The target is a DUF1922 domain-containing protein from Thermoprotei.

Target sequence: MLVSARYRCVVCGRVFPKGQGIVLSYGDLTLSFHSSRCASRFFKSLVERVPREELKGYVKKIMEEYEEALSQREKARAKKI

Starting antibody Fv, numbered sequentially along each chain: VH: DVQLKQSGPGLVQPSQSLSITCTVSGFSLTSSGVHWVRQSPGKGLEWLGVIQDGGLIIYNAAFISRLTISKDNSKSQVFFKMNSLQANDTGIYYCGRSEDLKGMDYWGQGTSVTVSS VL: DIQMTQTTSSLSASLGDRVTISCRASQDGVPGANWYQQKPDGTVKLLIYYAAKLQSGVPSRFSGSGSGTDYSLTISNLEQEDIATYFCQQQGPFQVTFGGGTKLEIK

This is the structural model for those sequences.
């Protein structure tokens, strides 16, 4: 009865049905990717185009979050012994 | 004190829509995102989507055709709307603060939803 | 998607016991599993994140371990208030998945 949503990958143009792929929403924008590889290409391009000063704080915060997570992961591995 | 308070209807007719409002306090929606999760007797906990502090929304692909998540930062409210409910959508719906890699550190009280036949 | 499997759906133990709940991920999900407690009244709390880090305000009798695909939650000196269902969870880049839960009962 209801028509399934179909999406077009914004990177490669491949059409895919709902339940597959990666679909993100940002305001009025829909970012549809049929694969993680296409998503990676898109976000690489995005990061390359944004002025460094606008991203610097976010890059540092994300690096620090992963550094903490990796440190805790090493501690968790040691406890398992 | 971080709190997420949920409101919305408890009893829903088949094929109707579910709307839940998650009102947050103790943090800003511009600093943390909000996840939506449901729990059903047959499927346990199921992630439905997230609206992040920067405004990016990620939906569980299985729900994207009938689910809309939105927010109003100035009112500290996150809105959940799901269409075309069926009996297997019966369950408890939760919102929770997104702490990125840490998952959901604070949860709402839950909204019990029954979809009657 | 990363699938999280808790093969033990329920578990009975005595007060004072040490209990271990297992969770397996279908693939390594950095940084590791998080653990949640759902009380019978439906309230849910984060216990452990990054596989082993204790959330603020959580009793030290809770601990987490593991890495890669195999994770465990351990409760030492089991107390009556620990009656709950315990879920593991993994953060994927575009999805979140939970284990099926392990219900803990005190006999």
């Amino acid at each position: 009865m209801l028509v399934s949503a179909r999406y077009r990958c914004v990177v490669c143009g491949r059409v895919f049905p709902k339940g597959q792929g990666i679909v993100l929403s940002y305001g009025d924008l829909t970012l549809s990717f049929h694969s993680s590889r296409c998503a990676s290409r898109f976000f690489k391009s995005l990061v390359e185009r944004v002025p460094r000063e606008e991203l610097k704080g976010y890059v540092k915060k994300i690096m620090e979050e992963y550094e903490e997570a990796l440190s805790q992961r090493e501690k968790a591995r040691a406890k398992k012994i | 004190d971080v709190q997420l308070k949920q409101s919305g209807p408890g009893l829903v007719q088949p094929s109707q829509s579910l709307s839940i409002t998650c009102t947050v306090s103790g943090f800003s929606l511009t600093s943390s995102g909000v996840h939506w999760v449901r729990q059903s007797p047959g499927k346990g906990l199921e992630w439905l989507g997230v609206i992040q502090d920067g405004g990016l929304i990620i939906y569980n692909a299985a729900f994207i055709s009938r689910l809309t998540i939105s927010k109003d930062n100035s009112k500290s409210q996150v809105f959940f709307k799901m269409n075309s409910l069926q009996a297997n959508d019966t369950g408890i719906y939760y919102c929770g603060r997104s702490e990125d890699l840490k998952g959901m550190d604070y949860w709402g009280q839950g909204t019990s939803v029954t979809v009657s036949s | 998607d990363i699938q999280m499997t808790q093969t033990t759906s329920s578990l009975s133990a005595s007060l004072g016991d040490r209990v271990t709940i297992s969770c397996r991920a279908s693939q390594d999900g950095v940084p590791g599993a998080n653990w949640y407690q759902q009380k019978p009244d439906g309230t849910v709390k984060l216990l452990i994140y990054y596989a082993a880090k204790l959330q603020s305000g959580v009793p030290s009798r809770f601990s987490g371990s593991g890495s890669g695909t195999d994770y465990s939650l351990t409760i030492s000196n089991l107390e009556q208030e620990d009656i709950a269902t315990y879920f593991c969870q993994q953060q994927g880049p575009f999805q979140v998945t939970f284990g099926g839960g392990t219900k803990l009962e005190i006999k």

All structures and binding effects described here were computed, and none was measured.

In the first trial, the heavy-chain K102G mutation was predicted to severely compromise affinity for the target. Lys102, in CDR-H3, had made no stable contact with the target, yet the glycine variant could not be placed reliably against it. The contacts did not explain this, and the starting design remained the template.

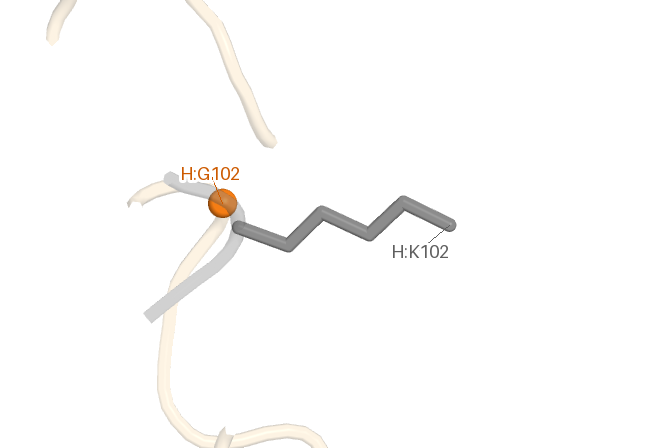
Heavy-chain K102G laid onto the template's pose, with the old side chain gray and the new one orange; target residues, blue in these close-ups, are too distant to appear. Throughout, dashed lines are the polar contacts of just the one model drawn; the discussion ignores those that don't recur across predictions.

Heavy-chain L101V + light-chain Y50F was expected to weaken binding greatly. Leu101, in CDR-H3, had packed against the target's helical Tyr66, while Tyr50, in CDR-L2, had covered the target's Glu68, Ala69 and Gln72. The pair shortened one side chain and took the hydroxyl off the other, and no convincing binding mode emerged. Neither mutation could be blamed individually, and both were dropped.

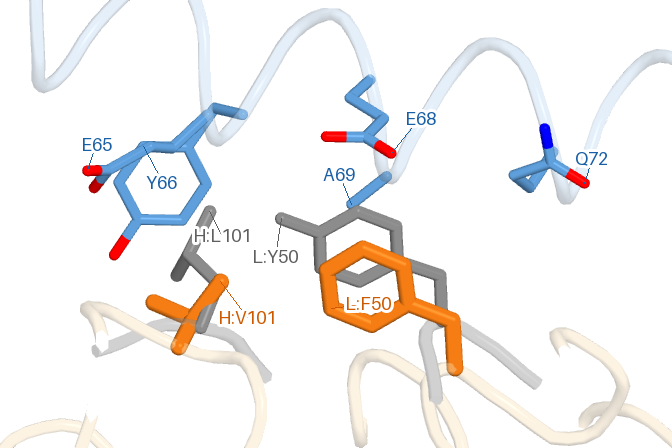
Heavy-chain L101V + light-chain Y50F, with target Glu65, Tyr66, Glu68, Ala69 and Gln72.

For heavy-chain Y59K + light-chain Y49W, the prediction was strongly unfavorable. Tyr59, in CDR-H2, had only grazed Val23 and Ser25 on a target strand, and the framework residue Tyr49 had no persistent target contact. The variant had no dependable pose and was discarded. With so little direct contact at stake, one or both tyrosines may have mattered for supporting the neighboring binding loops.

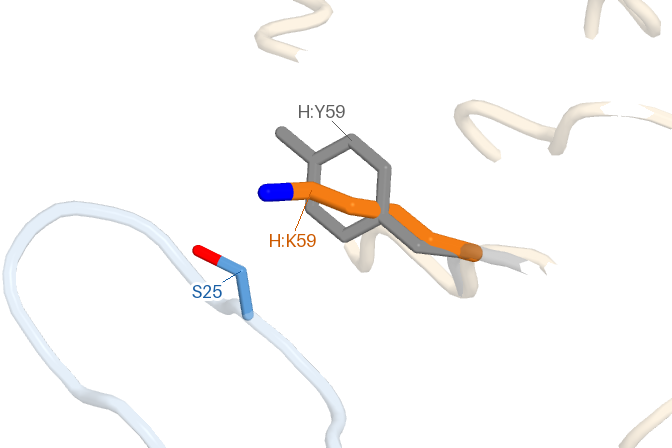
Heavy-chain Y59K laid onto the template's pose, with target Ser25.

The heavy-chain D100G + K102G mutations boosted predicted affinity for the target. Asp100 had placed its negative charge close to the target's Glu65, whereas Gly100 was neutral and only brushed that residue. Position 102 still had no stable contact. Elsewhere, light-chain Gly66 gained a backbone-to-backbone hydrogen bond with the target's Ala76.

Since K102G alone had fared so badly, relief of the repulsion between the two acids was a plausible source of the gain. D100G was never tried alone, however, so the need for Gly102 stayed unresolved. The double mutant became the template.

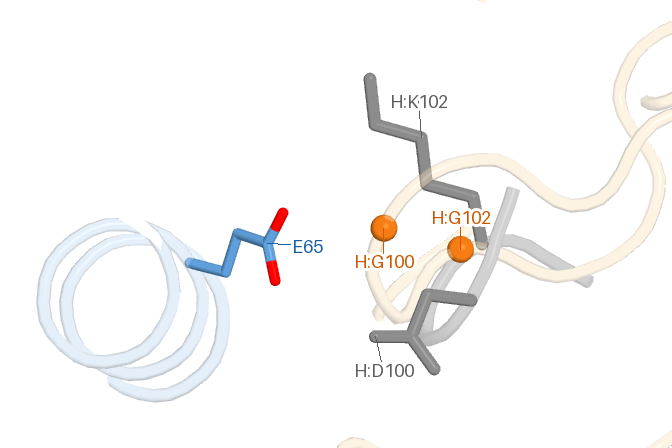
Heavy-chain D100G + K102G, with target Glu65.

Heavy-chain G100F + light-chain Y50F was expected to weaken binding. Phe100 packed against the target's Ile62 and Glu65, and Phe50 kept the tyrosine's contacts with the target's Glu68, Ala69 and Gln72. However, light-chain Val30 lost its packing on the target's Tyr66. The added bulk may have shifted how the loops met the helix, or the missing hydroxyl may have mattered. Neither mutation was kept.

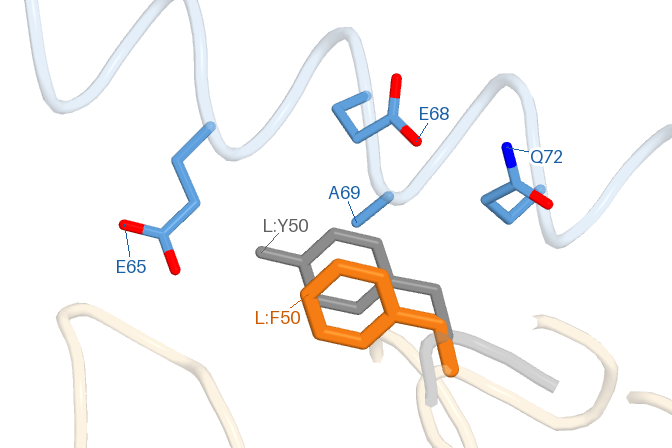
Light-chain Y50F, with target Glu65, Glu68, Ala69 and Gln72.

Heavy-chain L101A came out as highly unfavorable in the modelling. In the template, Leu101 lay against the target's Glu65 and Tyr66, and with alanine the complex could not be modelled with confidence. A methyl group was probably too small to cover the aromatic ring and the aliphatic part of the glutamate. Leucine stayed.

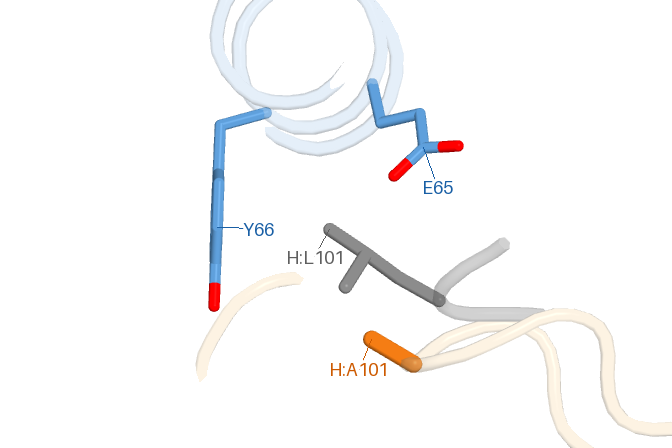
Heavy-chain L101A laid onto the template's pose, with target Glu65 and Tyr66.

The heavy-chain I57L mutation compromised computed affinity for the target. Both residues at this CDR-H2 position packed on the target's Ser25 and formed a backbone-to-backbone hydrogen bond with it, so the contacts did not account for the difference. Isoleucine branches at its beta carbon and favors an extended backbone, which may suit pairing with the target's strand. The template kept Ile57.

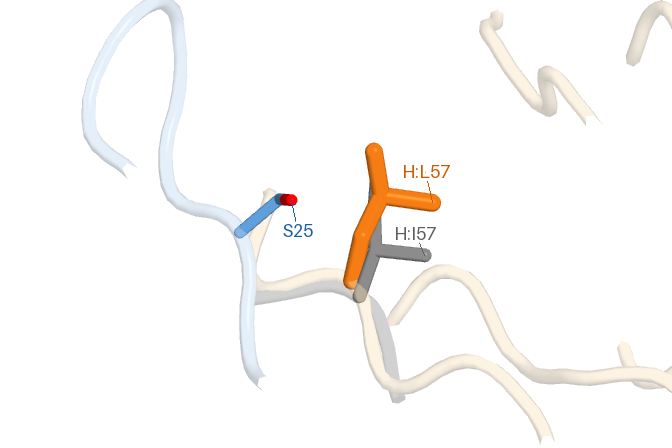
Heavy-chain I57L, with target Ser25.

Heavy-chain L101N was expected to weaken binding sharply. Leucine's packing on the target's Glu65 and Tyr66 gave way to a variant with no reliable pose. Asparagine resembles leucine in shape, but its amide is costly to bury without hydrogen-bond partners. The result suggested that this site needed nonpolar character as well as size, and the mutation was set aside.

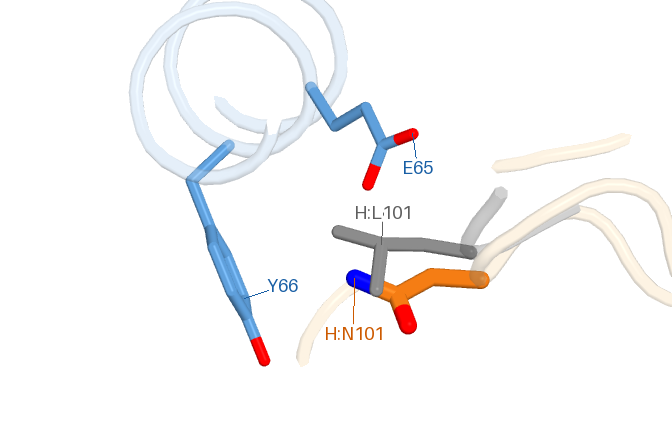
Heavy-chain L101N laid onto the template's pose, with target Glu65 and Tyr66.

The computed effect of light-chain Y50R was very unfavorable. Tyr50 had rested on the target's Glu68, Ala69 and Gln72, and the arginine variant found no well-defined position on the target. Although a positive charge might seem to complement Glu68, a flexible, charged side chain was probably a poor substitute for a flat ring over the small, nonpolar Ala69. Tyrosine was retained.

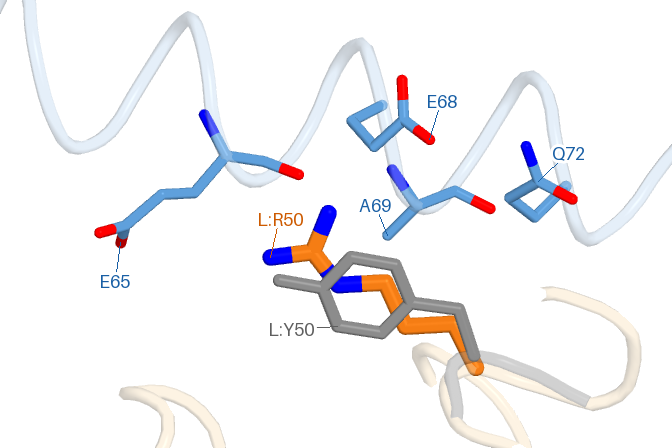
Light-chain Y50R laid onto the template's pose, with target Glu65, Glu68, Ala69 and Gln72.

The heavy-chain L101V + light-chain K53Y mutations were predicted to badly compromise affinity for the target. Leu101 had packed on the target's Glu65 and Tyr66, and Lys53, in CDR-L2, on its Gln72. No credible pose remained. Both pairs containing L101V had now lost the pose, which hinted that valine was too short, but it was never isolated and Tyr53 could also have interfered. The template was unchanged.

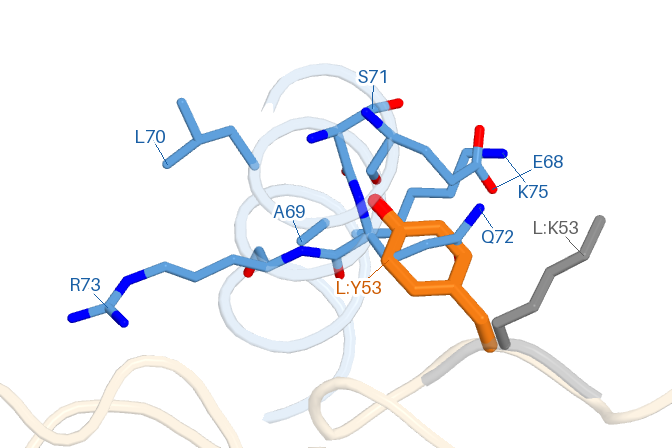
Light-chain K53Y laid onto the template's pose, with target Glu68, Ala69, Leu70, Ser71, Gln72, Arg73 and Lys75.

Heavy-chain L101I was expected to leave binding about as it was. Isoleucine packed on the target's Glu65 and Tyr66, as leucine had. Read alongside alanine and asparagine, this suggested that the site needed enough hydrocarbon but tolerated different branching. With no clear gain, Leu101 remained in the template.

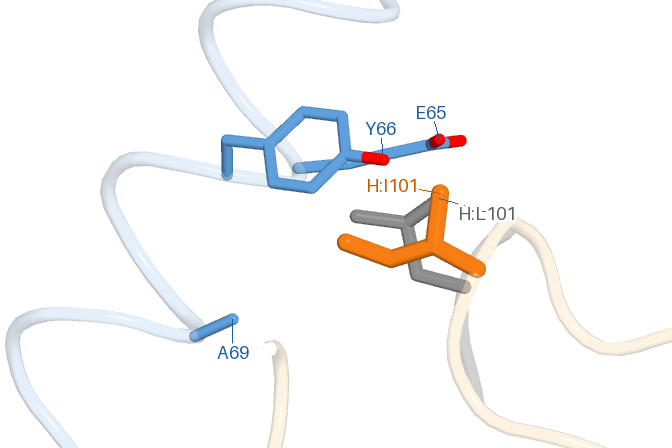
Heavy-chain L101I, with target Glu65, Tyr66 and Ala69.

The prediction for heavy-chain G55E was favorable. Gly55, in CDR-H2, had only skimmed the target's Ser25 and Gly27. Glutamate also brushed the target's Tyr26 but formed no salt bridge or firm packing. Farther away, the heavy-chain framework residue Ile64 gained packing on the target's Lys18. The local contacts explained little, though replacing a flexible glycine may have steadied the loop and adjusted how the heavy chain sat. This variant became the template.

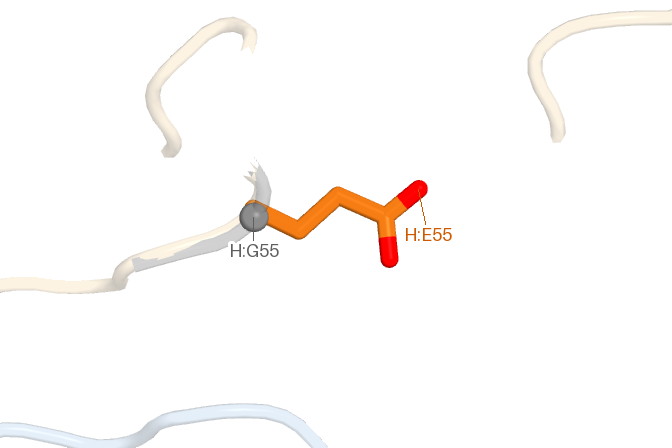
Heavy-chain G55E, with no target residue close enough to be drawn.

The light-chain P93L mutation heavily compromised modelled affinity for the target. Pro93, in CDR-L3, had no lasting target contact. Leucine made only glancing contact with the target's Ser36, and heavy-chain Ile64 lost its packing on the target's Lys18. Proline restricts the backbone, so it may have been shaping the loop that presented light-chain Phe94 to the target. Pro93 was kept.

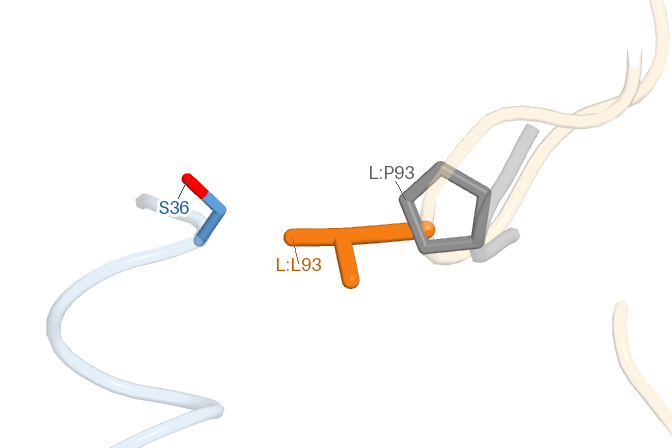
Light-chain P93L, with target Ser36.

Light-chain D28S + Y50Q was expected to weaken binding substantially. In CDR-L1, the salt bridge from Asp28 to the target's Arg73 became a hydrogen bond from serine. Gln50 still packed on the target's Ala69, but no longer on Glu68 or Gln72.

The losses extended beyond the mutated sites. Heavy-chain Ile64 came off the target's Lys18, light-chain Ser65 came off its Lys79, and light-chain Gly66 lost the backbone hydrogen bond to its Ala76. Giving up both a charge pair and an aromatic surface may have loosened the whole interface, although their shares could not be separated. The pair was not adopted.

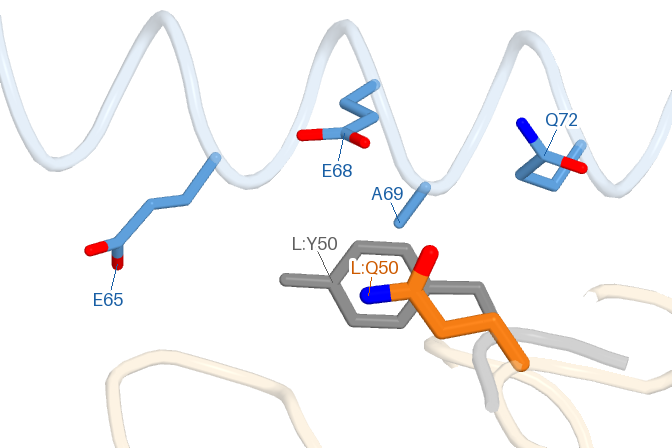
Light-chain Y50Q, with target Glu65, Glu68, Ala69 and Gln72.

For light-chain Y50L + F94N, the modelled outcome was severely unfavorable. Tyr50 had covered the target's Glu68, Ala69 and Gln72, and Phe94, in CDR-L3, had sat on a nonpolar patch formed by the target's Ile22, Leu24 and Ala39. With both rings gone, the variant could not be positioned with confidence. Asparagine seemed a poor match for that patch, but either mutation could have caused the loss, and neither was kept.

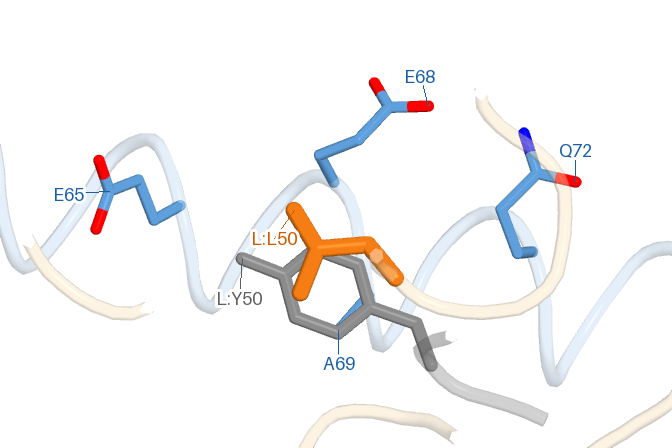
Light-chain Y50L, with target Glu65, Glu68, Ala69 and Gln72.

The best design overall carried heavy-chain G55E + D100G + K102G and an unchanged light chain. It was predicted to bind far better than the starting design, with moderate confidence in the modelled interface.

Final design: VH: DVQLKQSGPGLVQPSQSLSITCTVSGFSLTSSGVHWVRQSPGKGLEWLGVIQDGELIIYNAAFISRLTISKDNSKSQVFFKMNSLQANDTGIYYCGRSEGLGGMDYWGQGTSVTVSS VL: DIQMTQTTSSLSASLGDRVTISCRASQDGVPGANWYQQKPDGTVKLLIYYAAKLQSGVPSRFSGSGSGTDYSLTISNLEQEDIATYFCQQQGPFQVTFGGGTKLEIK

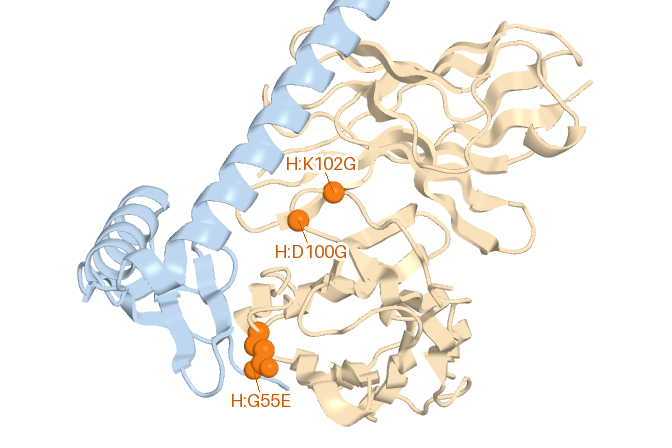
The final complex, with the target pale blue, the binder pale orange and the side chains that differ from the start shown as orange spheres.

Along the target's helical surface from Glu65 to Lys80, the predictions favored a leucine-sized hydrophobic residue at heavy-chain 101, either leucine or isoleucine, against Glu65 and Tyr66. They also favored tyrosine at light-chain 50 over Glu68, Ala69 and Gln72. Every variant that replaced it fared worse, although only arginine was tried alone. The best design also kept light-chain Asp28 paired with the target's Arg73, light-chain Val30, Pro31, Ala52 and Lys53 lying along the helix, and light-chain framework residues 65 to 67 against its far end.

At the target's strand, the predictions favored beta-branched heavy-chain Ile57 pairing with Ser25, and glutamate over glycine at heavy-chain 55. Heavy-chain Leu56 and Ile58 and light-chain Phe94 supplied nonpolar cover around the target's Leu24, while heavy-chain Ile64 and Ser65 met its Lys18. None of these five residues was tested on its own.

The predictions argued against an acid at heavy-chain 100 beside the target's Glu65, with glycines at 100 and 102 the best combination tried. They also disfavored a small or polar residue at heavy-chain 101, arginine at light-chain 50 and leucine in place of light-chain Pro93. A lack of target contact did not make a position safe to mutate, and added packing did not guarantee better predicted binding.